# Fitting a minibinder to a Penicillium GCR1-like protein

How can a small protein cover exposed hydrophobic side chains without stranding the polar groups beside them? This site on the transcription activator GCR1-like domain-containing protein from Penicillium posed that problem, mixing aromatic rings and prolines with amides and charges across helices and loops.

Target sequence: MFVSLPPPDDPPADPPISPPQHPNKHLRKLGAPCSADLPITAAFGFIAQQRGWKQGSKTWKRNWNACMNDEYDRLIGYRAANLATWQELCAKVGLNNSFKSINQCKKALALVHINLVDLLDCWDSDYTPTRFKSKKALAAYTEEKHKFFGRDIAKQDKVLRVLLRKLL

Starting 68-residue minibinder: SYAEAEKIFFKMAQIAVDLYKAGDKKKADEMADIIADHAKKNGLDPRYNPSFMKKLIAYFAEQELANQ

Co-folded model of the target and the binder:
Amino acid sequence: MFVSLPPPDDPPADPPISPPQHPNKHLRKLGAPCSADLPITAAFGFIAQQRGWKQGSKTWKRNWNACMNDEYDRLIGYRAANLATWQELCAKVGLNNSFKSINQCKKALALVHINLVDLLDCWDSDYTPTRFKSKKALAAYTEEKHKFFGRDIAKQDKVLRVLLRKLL
Amino acid sequence: SYAEAEKIFFKMAQIAVDLYKAGDKKKADEMADIIADHAKKNGLDPRYNPSFMKKLIAYFAEQELANQ
């Protein structure tokens, strides 16, 4: 039995205090640390390294996608019924957060090329995701950094469709 | 390549975590500086500065000790 408590000022009376659990459901199940505003991609990368998951492997892709989908659902994930949610999204990508309608927000967001994983990574930070000059530049970045996001079309809400730039 | 730089980053971070767990916090802090420089030179997340890396290493070490 390792002695994890003897340094405390007092005799142990309560269970040891664990580090905070990660707010992302998938990373929490994997035992990922939650510390110092750690980017979601860094938390995943640490787990993948510890588990020996090769980037791009079947296991890596499955867990990556589950992690990123859970993060989207945690930060953004409900049907975007209200203007305030769309205004917050605009602010997070460095746009005007005072558009007066959801349609104005949608039009502004449709002109921005950002990586969705970067958006999730930056959400609780002072950083804004890089805005790319073109869809081609975004695609090259996404492939180089391996920062893919995928969700079945049937499960995509209106916000996600705008962010993914999918046409039907 | 970015993928190789990222792999190296996480390997070095684990080494620093292991040093911290073994009680060699001075070497862990020195490693944090090296890791932060590596991240900057290779265009990894700009949040990987020396201060952030030291906090990160301490928290990973604490989690791993708690899970043993």

All structures and binding effects here were computed, not measured, and may be mistaken. Each trial made one or more swaps in the current lead, the best binder up to that point.

## Helix 3 and the target's prolines

When Glu62 to Trp was introduced into the starting binder, predicted binding held about steady. The glutamate had no stable partner, whereas the tryptophan lay against target Pro15 and Pro16, and the binder shifted position. Aromatic rings often stack well on prolines, but this contact brought no clear benefit, and the swap was dropped.

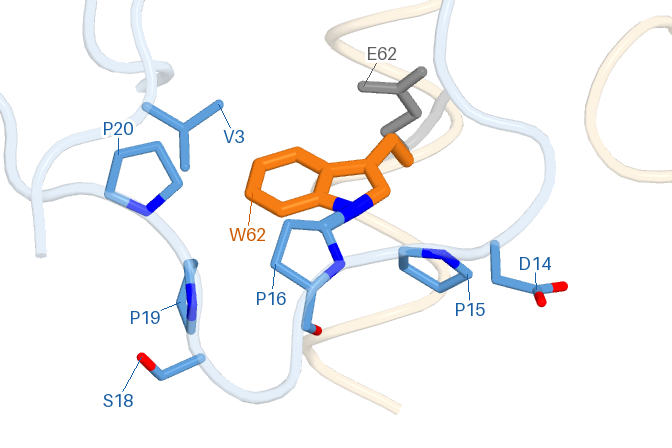
Glu62 to Trp near target Pro15 and Pro16, with the old side chain gray, the new one orange and target residues blue. Throughout, dashed lines are the polar contacts of just the one model drawn; a bond that most other predictions lack is treated as absent in the text.

Consider Gln14 to Ala, Gln63 to Asn and Glu64 to Gln, which together greatly improved predicted binding. Binder position 14 only grazed the target, before and after. Asn63 stayed against target Pro33 but lacked the glutamine's hydrogen bond to the Gly31 backbone, and position 64 lost its hydrogen bond to target Gln50. Meanwhile, binder Tyr59 gained packing against target Cys34. These contacts did not readily explain so large a gain. All three swaps entered the current lead.

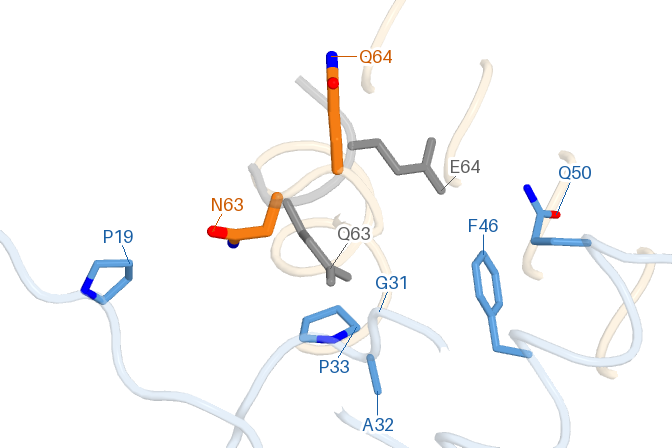
Gln63 to Asn and Glu64 to Gln, with target Gly31, Pro33 and Gln50.

## Helix 1 and the binder's loop

Carrying Tyr2 to Arg, Ala3 to Ser and Arg47 to Pro, the binder was predicted to be severely impaired relative to the current lead. It could not be placed reliably on the target. Previously, binder Tyr2 had rested on target Lys145, and Ala3 had skimmed target Gln55. Binder Arg47 had packed against target Pro39 and Tyr127 while holding Asp121 through a salt bridge and a backbone hydrogen bond. Proline offers neither charge nor a hydrogen bond donor, a plausible cost, though it was not tested alone.

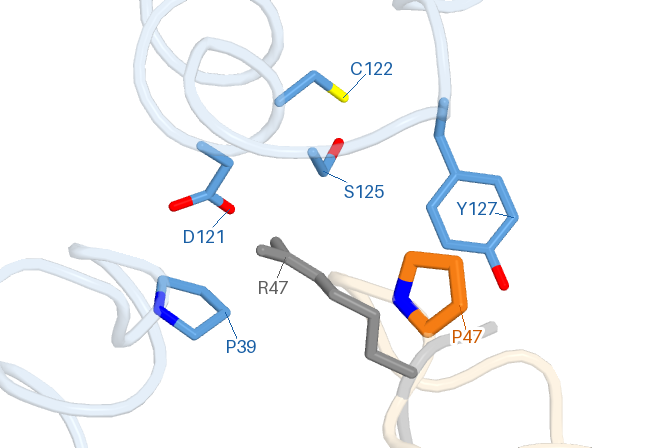
Arg47 to Pro beside target Pro39, Asp121 and Tyr127.

When Glu6 to Arg was introduced alone, predicted binding declined sharply, and no dependable arrangement of the complex emerged. The glutamate had only brushed target Gln55, so direct contacts did not explain the loss. Reversing the charge may have upset longer-range electrostatics.

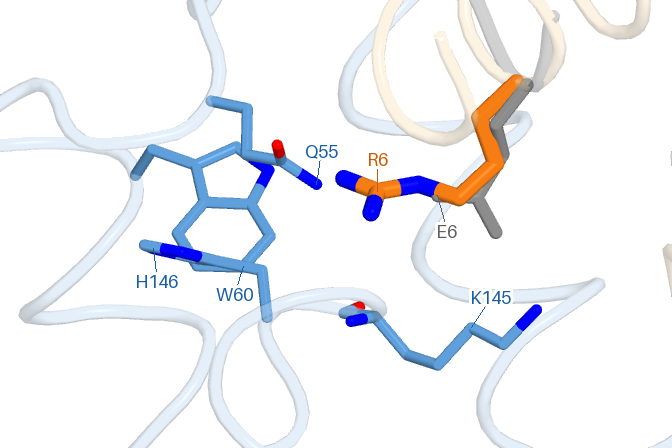
Glu6 to Arg, laid onto the earlier design's pose, near target Gln55, Trp60, Lys145 and His146.

The next trial took Ala14 to Thr, which worsened modelled binding. Alanine had lightly touched target Phe46, Gln49 and Gln50; threonine no longer reached Gln50. Threonine branches close to the backbone and suits helices less well than alanine, which may have mattered here in helix 1.

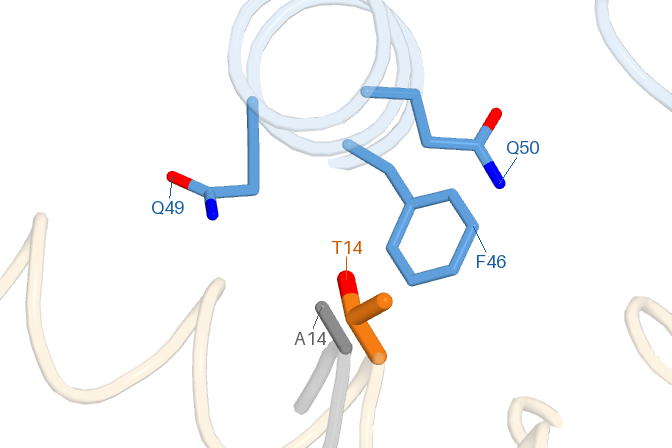
Ala14 to Thr opposite target Phe46, Gln49 and Gln50.

With Lys7 to His and Arg47 to Val, the binder was heavily impaired in computed binding, and its placement became uncertain. Binder Lys7 had made only glancing contact with target Gln49. Valine, like proline, could not reproduce the arginine's salt bridge to target Asp121, making position 47 the likelier, though unproven, cause.

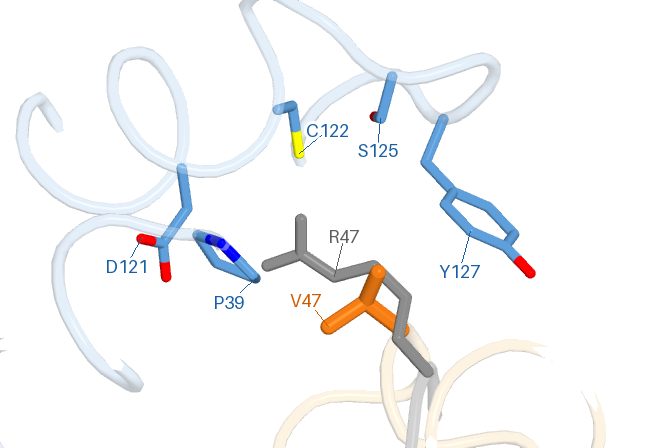
Arg47 to Val among target Pro39, Asp121 and Tyr127.

## Around target Phe46

When Phe10 to Tyr and Ala13 to Leu were introduced together, predicted binding fell steeply. Binder Phe10 had covered Ala42, Gly45, Phe46 and Gln49 on a target helix, and tyrosine lost the Ala42 contact. Position 13 met target Phe46 with either side chain. A hydroxyl can be costly to bury against a largely nonpolar surface, but this trial alone could not separate the swaps.

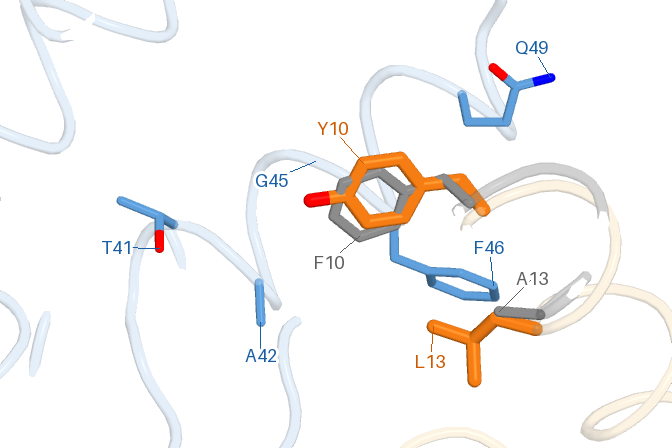
Phe10 to Tyr and Ala13 to Leu, with target Ala42, Gly45, Phe46 and Gln49.

Consider Tyr2 to Gln, Ala3 to His and Phe60 to Met, which made predicted binding much worse and left no trustworthy model of the complex. Binder Phe60, on helix 3, had spanned target Pro33, Leu38 and Phe46. Flexible methionine may have filled that space less well than a rigid ring, although removing binder Tyr2 from target Lys145 could also have contributed.

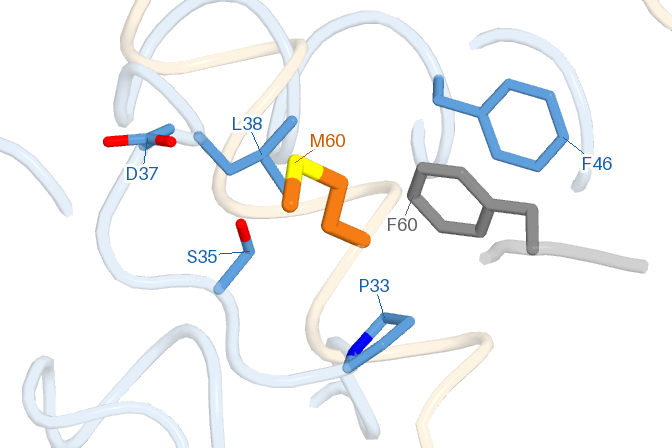
Phe60 to Met, laid onto the earlier design's pose, with target Pro33, Leu38 and Phe46.

## The end of helix 3

Carrying Tyr2 to Asn, Tyr59 to Met and Leu65 to Trp, the binder was expected to bind less well than the current lead. Asn2 stayed against target Lys145 and added a backbone hydrogen bond with Glu144. Met59 touched target Pro33 and Ser35 but lost the tyrosine's hydrogen bond to the Cys34 backbone. Position 65 left target Ile47 and Gln50 for Gly31. Binder Leu56, Asn63 and Ala66 also gained contacts, evidently without offsetting the costs.

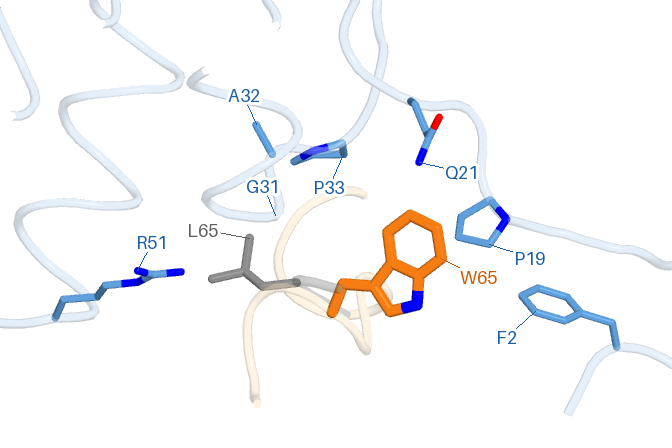
Leu65 to Trp near target Gly31, Ala32 and Pro33.

When Ala66 to Thr was introduced alone, computed binding dropped greatly, with no reliable placement of the binder. The alanine had merely skirted target Leu30 and Gly31, so its contacts offered little explanation.

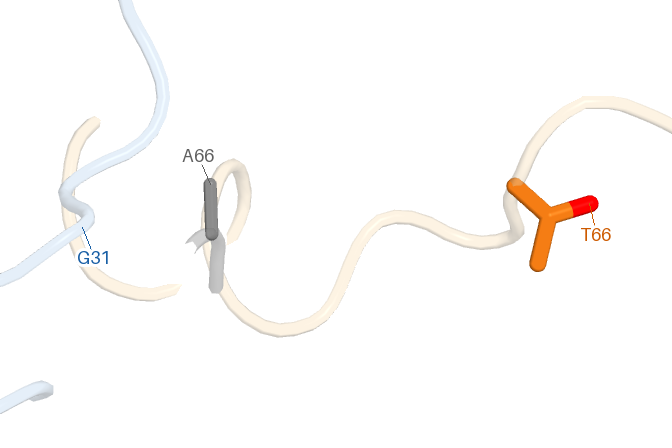
Ala66 to Thr, laid onto the earlier design's pose, beside target Gly31.

Another trial combined Val17 to Ala, Asp45 to Glu and Ala66 to Thr, which worsened predicted binding. Shortening binder Val17 removed its packing against target Phe46, while Glu45 kept a negative charge near target Asp121. Thr66 grazed target Gln50, and binder Gly43 gained a backbone hydrogen bond to target Lys145. The decline was milder than with Thr66 alone, a warning against reading that earlier result as a simple clash.

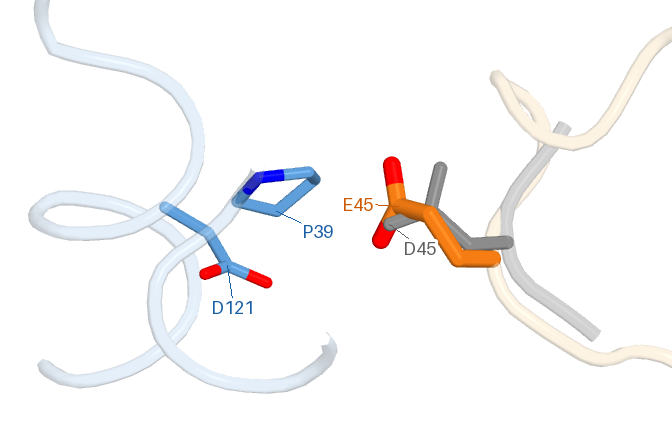
Asp45 to Glu near target Pro39 and Asp121.

## The faces of helices 1 and 3

Carrying only Ala13 to Leu, the binder was improved in predicted binding and became the current lead. Both side chains met target Phe46, but the larger leucine probably covered the ring more fully, even though binder Phe52 lost contact with target Leu38. This pointed to Tyr10, alone or in combination, as the problem in the earlier pairing.

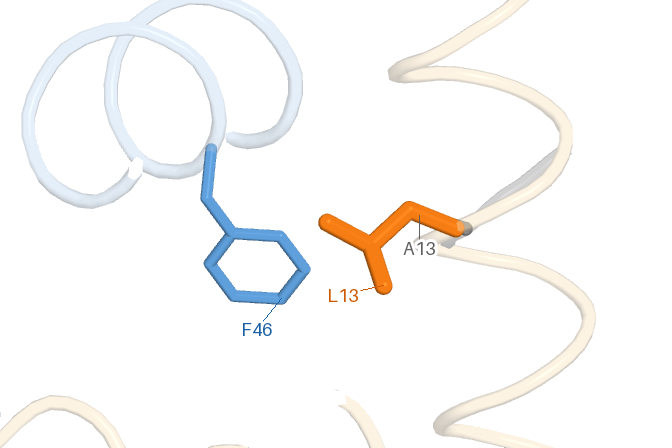
Ala13 to Leu against target Phe46.

When Val17 to Tyr, Leu65 to His and Ala66 to His were introduced, modelled binding declined severely, leaving the new contacts uncertain. Binder Val17 had rested on target Phe46, Leu65 had packed against target Ile47 and Gln50, and Ala66 had shared a backbone hydrogen bond with target Gly31. Bulkier, more polar rings may have disturbed any of these.

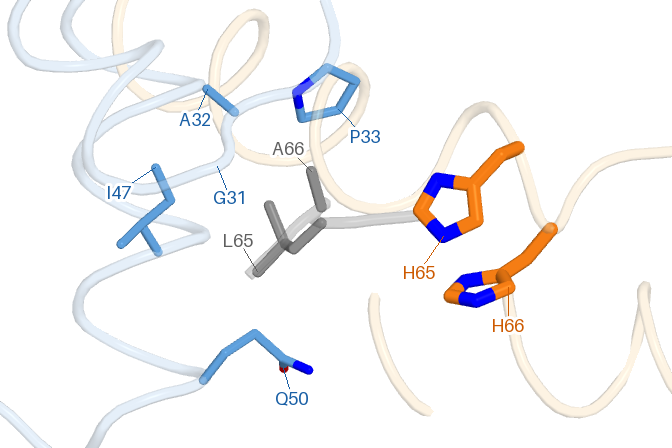
Leu65 to His and Ala66 to His, laid onto the earlier design's pose, with target Gly31, Ile47 and Gln50.

Consider Tyr59 to Lys and Ala66 to Tyr, which greatly improved predicted binding and were both kept. Binder Tyr59 had packed along the target loop, hydrogen bonding to the backbone from Pro33 to Ser35. Lys59 lay against Pro33 and hydrogen bonded to Ser35, roles suited to its hydrocarbon stem and charged tip. Tyr66 had no lasting contact, and binder Leu65 left target Ile47 and Gln50. However, binder Phe60 reached target Ala43, and Asn63 replaced position 66 in bonding to the target Gly31 backbone. Helix 3 may have settled more favorably, though neither swap could be credited alone.

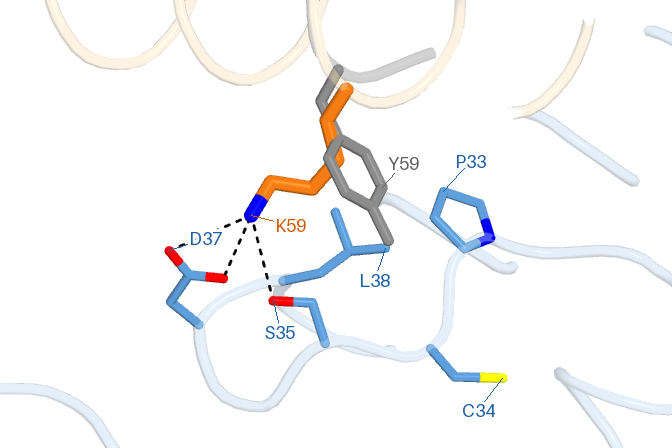
Tyr59 to Lys alongside target Pro33, Cys34, Ser35, Asp37 and Leu38.

With Lys11 to Gln, the binder was essentially unchanged in expected binding, and the current lead stayed. Either side chain only brushed target Gln49, suggesting that this charge mattered little.

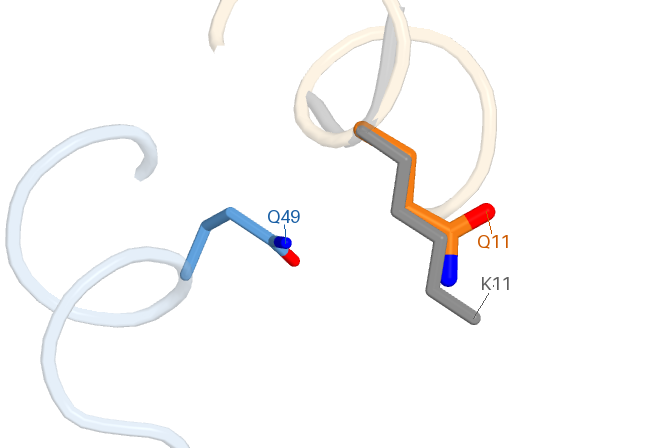
Lys11 to Gln beside target Gln49.

When Phe10 to Tyr, Ala14 to Gly and Lys59 to Ile were introduced, predicted binding fell sharply. Tyr10 hydrogen bonded to the target Thr41 backbone but again lost Ala42. Gly14 grazed only target Phe46 and may have loosened helix 1, while Ile59 lost the hydrogen bond to target Ser35. The recently gained contacts of binder Phe60 and Asn63 vanished, and a new salt bridge from binder Lys55 to target Asp37 did not compensate.

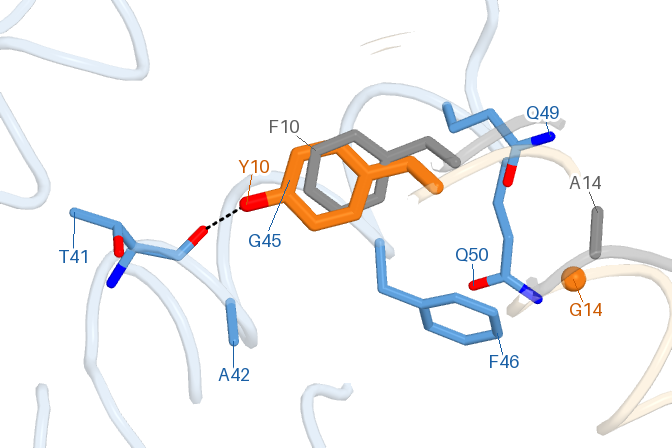
Phe10 to Tyr and Ala14 to Gly, with target Thr41, Ala42, Phe46 and Gln49.

## The whole interface

The best design carried Ala13 to Leu, Gln14 to Ala, Tyr59 to Lys, Gln63 to Asn, Glu64 to Gln and Ala66 to Tyr. It was predicted to bind far better than the start, through a confidently modelled interface.

Its sequence: SYAEAEKIFFKMLAIAVDLYKAGDKKKADEMADIIADHAKKNGLDPRYNPSFMKKLIAKFAENQLYNQ

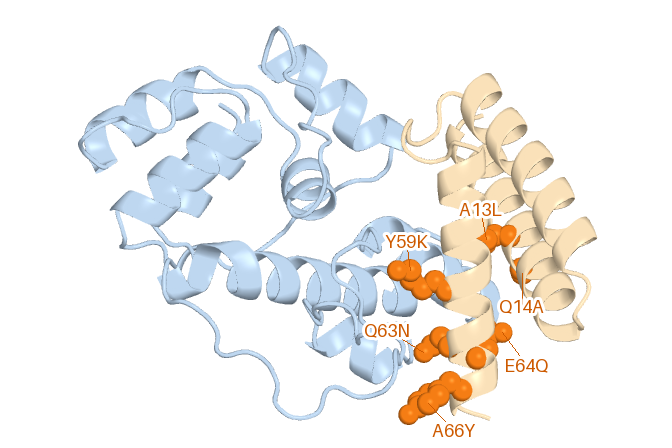
The final complex, with the target pale blue, the binder pale orange and side chains that differ from the start as orange spheres.

The predictions favored a hydrophobic cluster around target Phe46: phenylalanines at binder positions 10 and 60, leucine at 13 and valine at 17, with a small, helix-friendly alanine at 14. Binder Arg47 supplied a long, positive side chain for target Asp121 and Tyr127. Along the target loop from Gly31 to Ser35, the preferred design combined packing with hydrogen bond donors, through binder Lys59 and Asn63.

Single swaps argued against arginine at binder position 6 and threonine at 14 or 66. Less directly, grouped swaps argued against adding a hydroxyl to Phe10 or replacing Val17, Arg47 or Phe60. New peripheral contacts were not enough by themselves to improve predicted binding.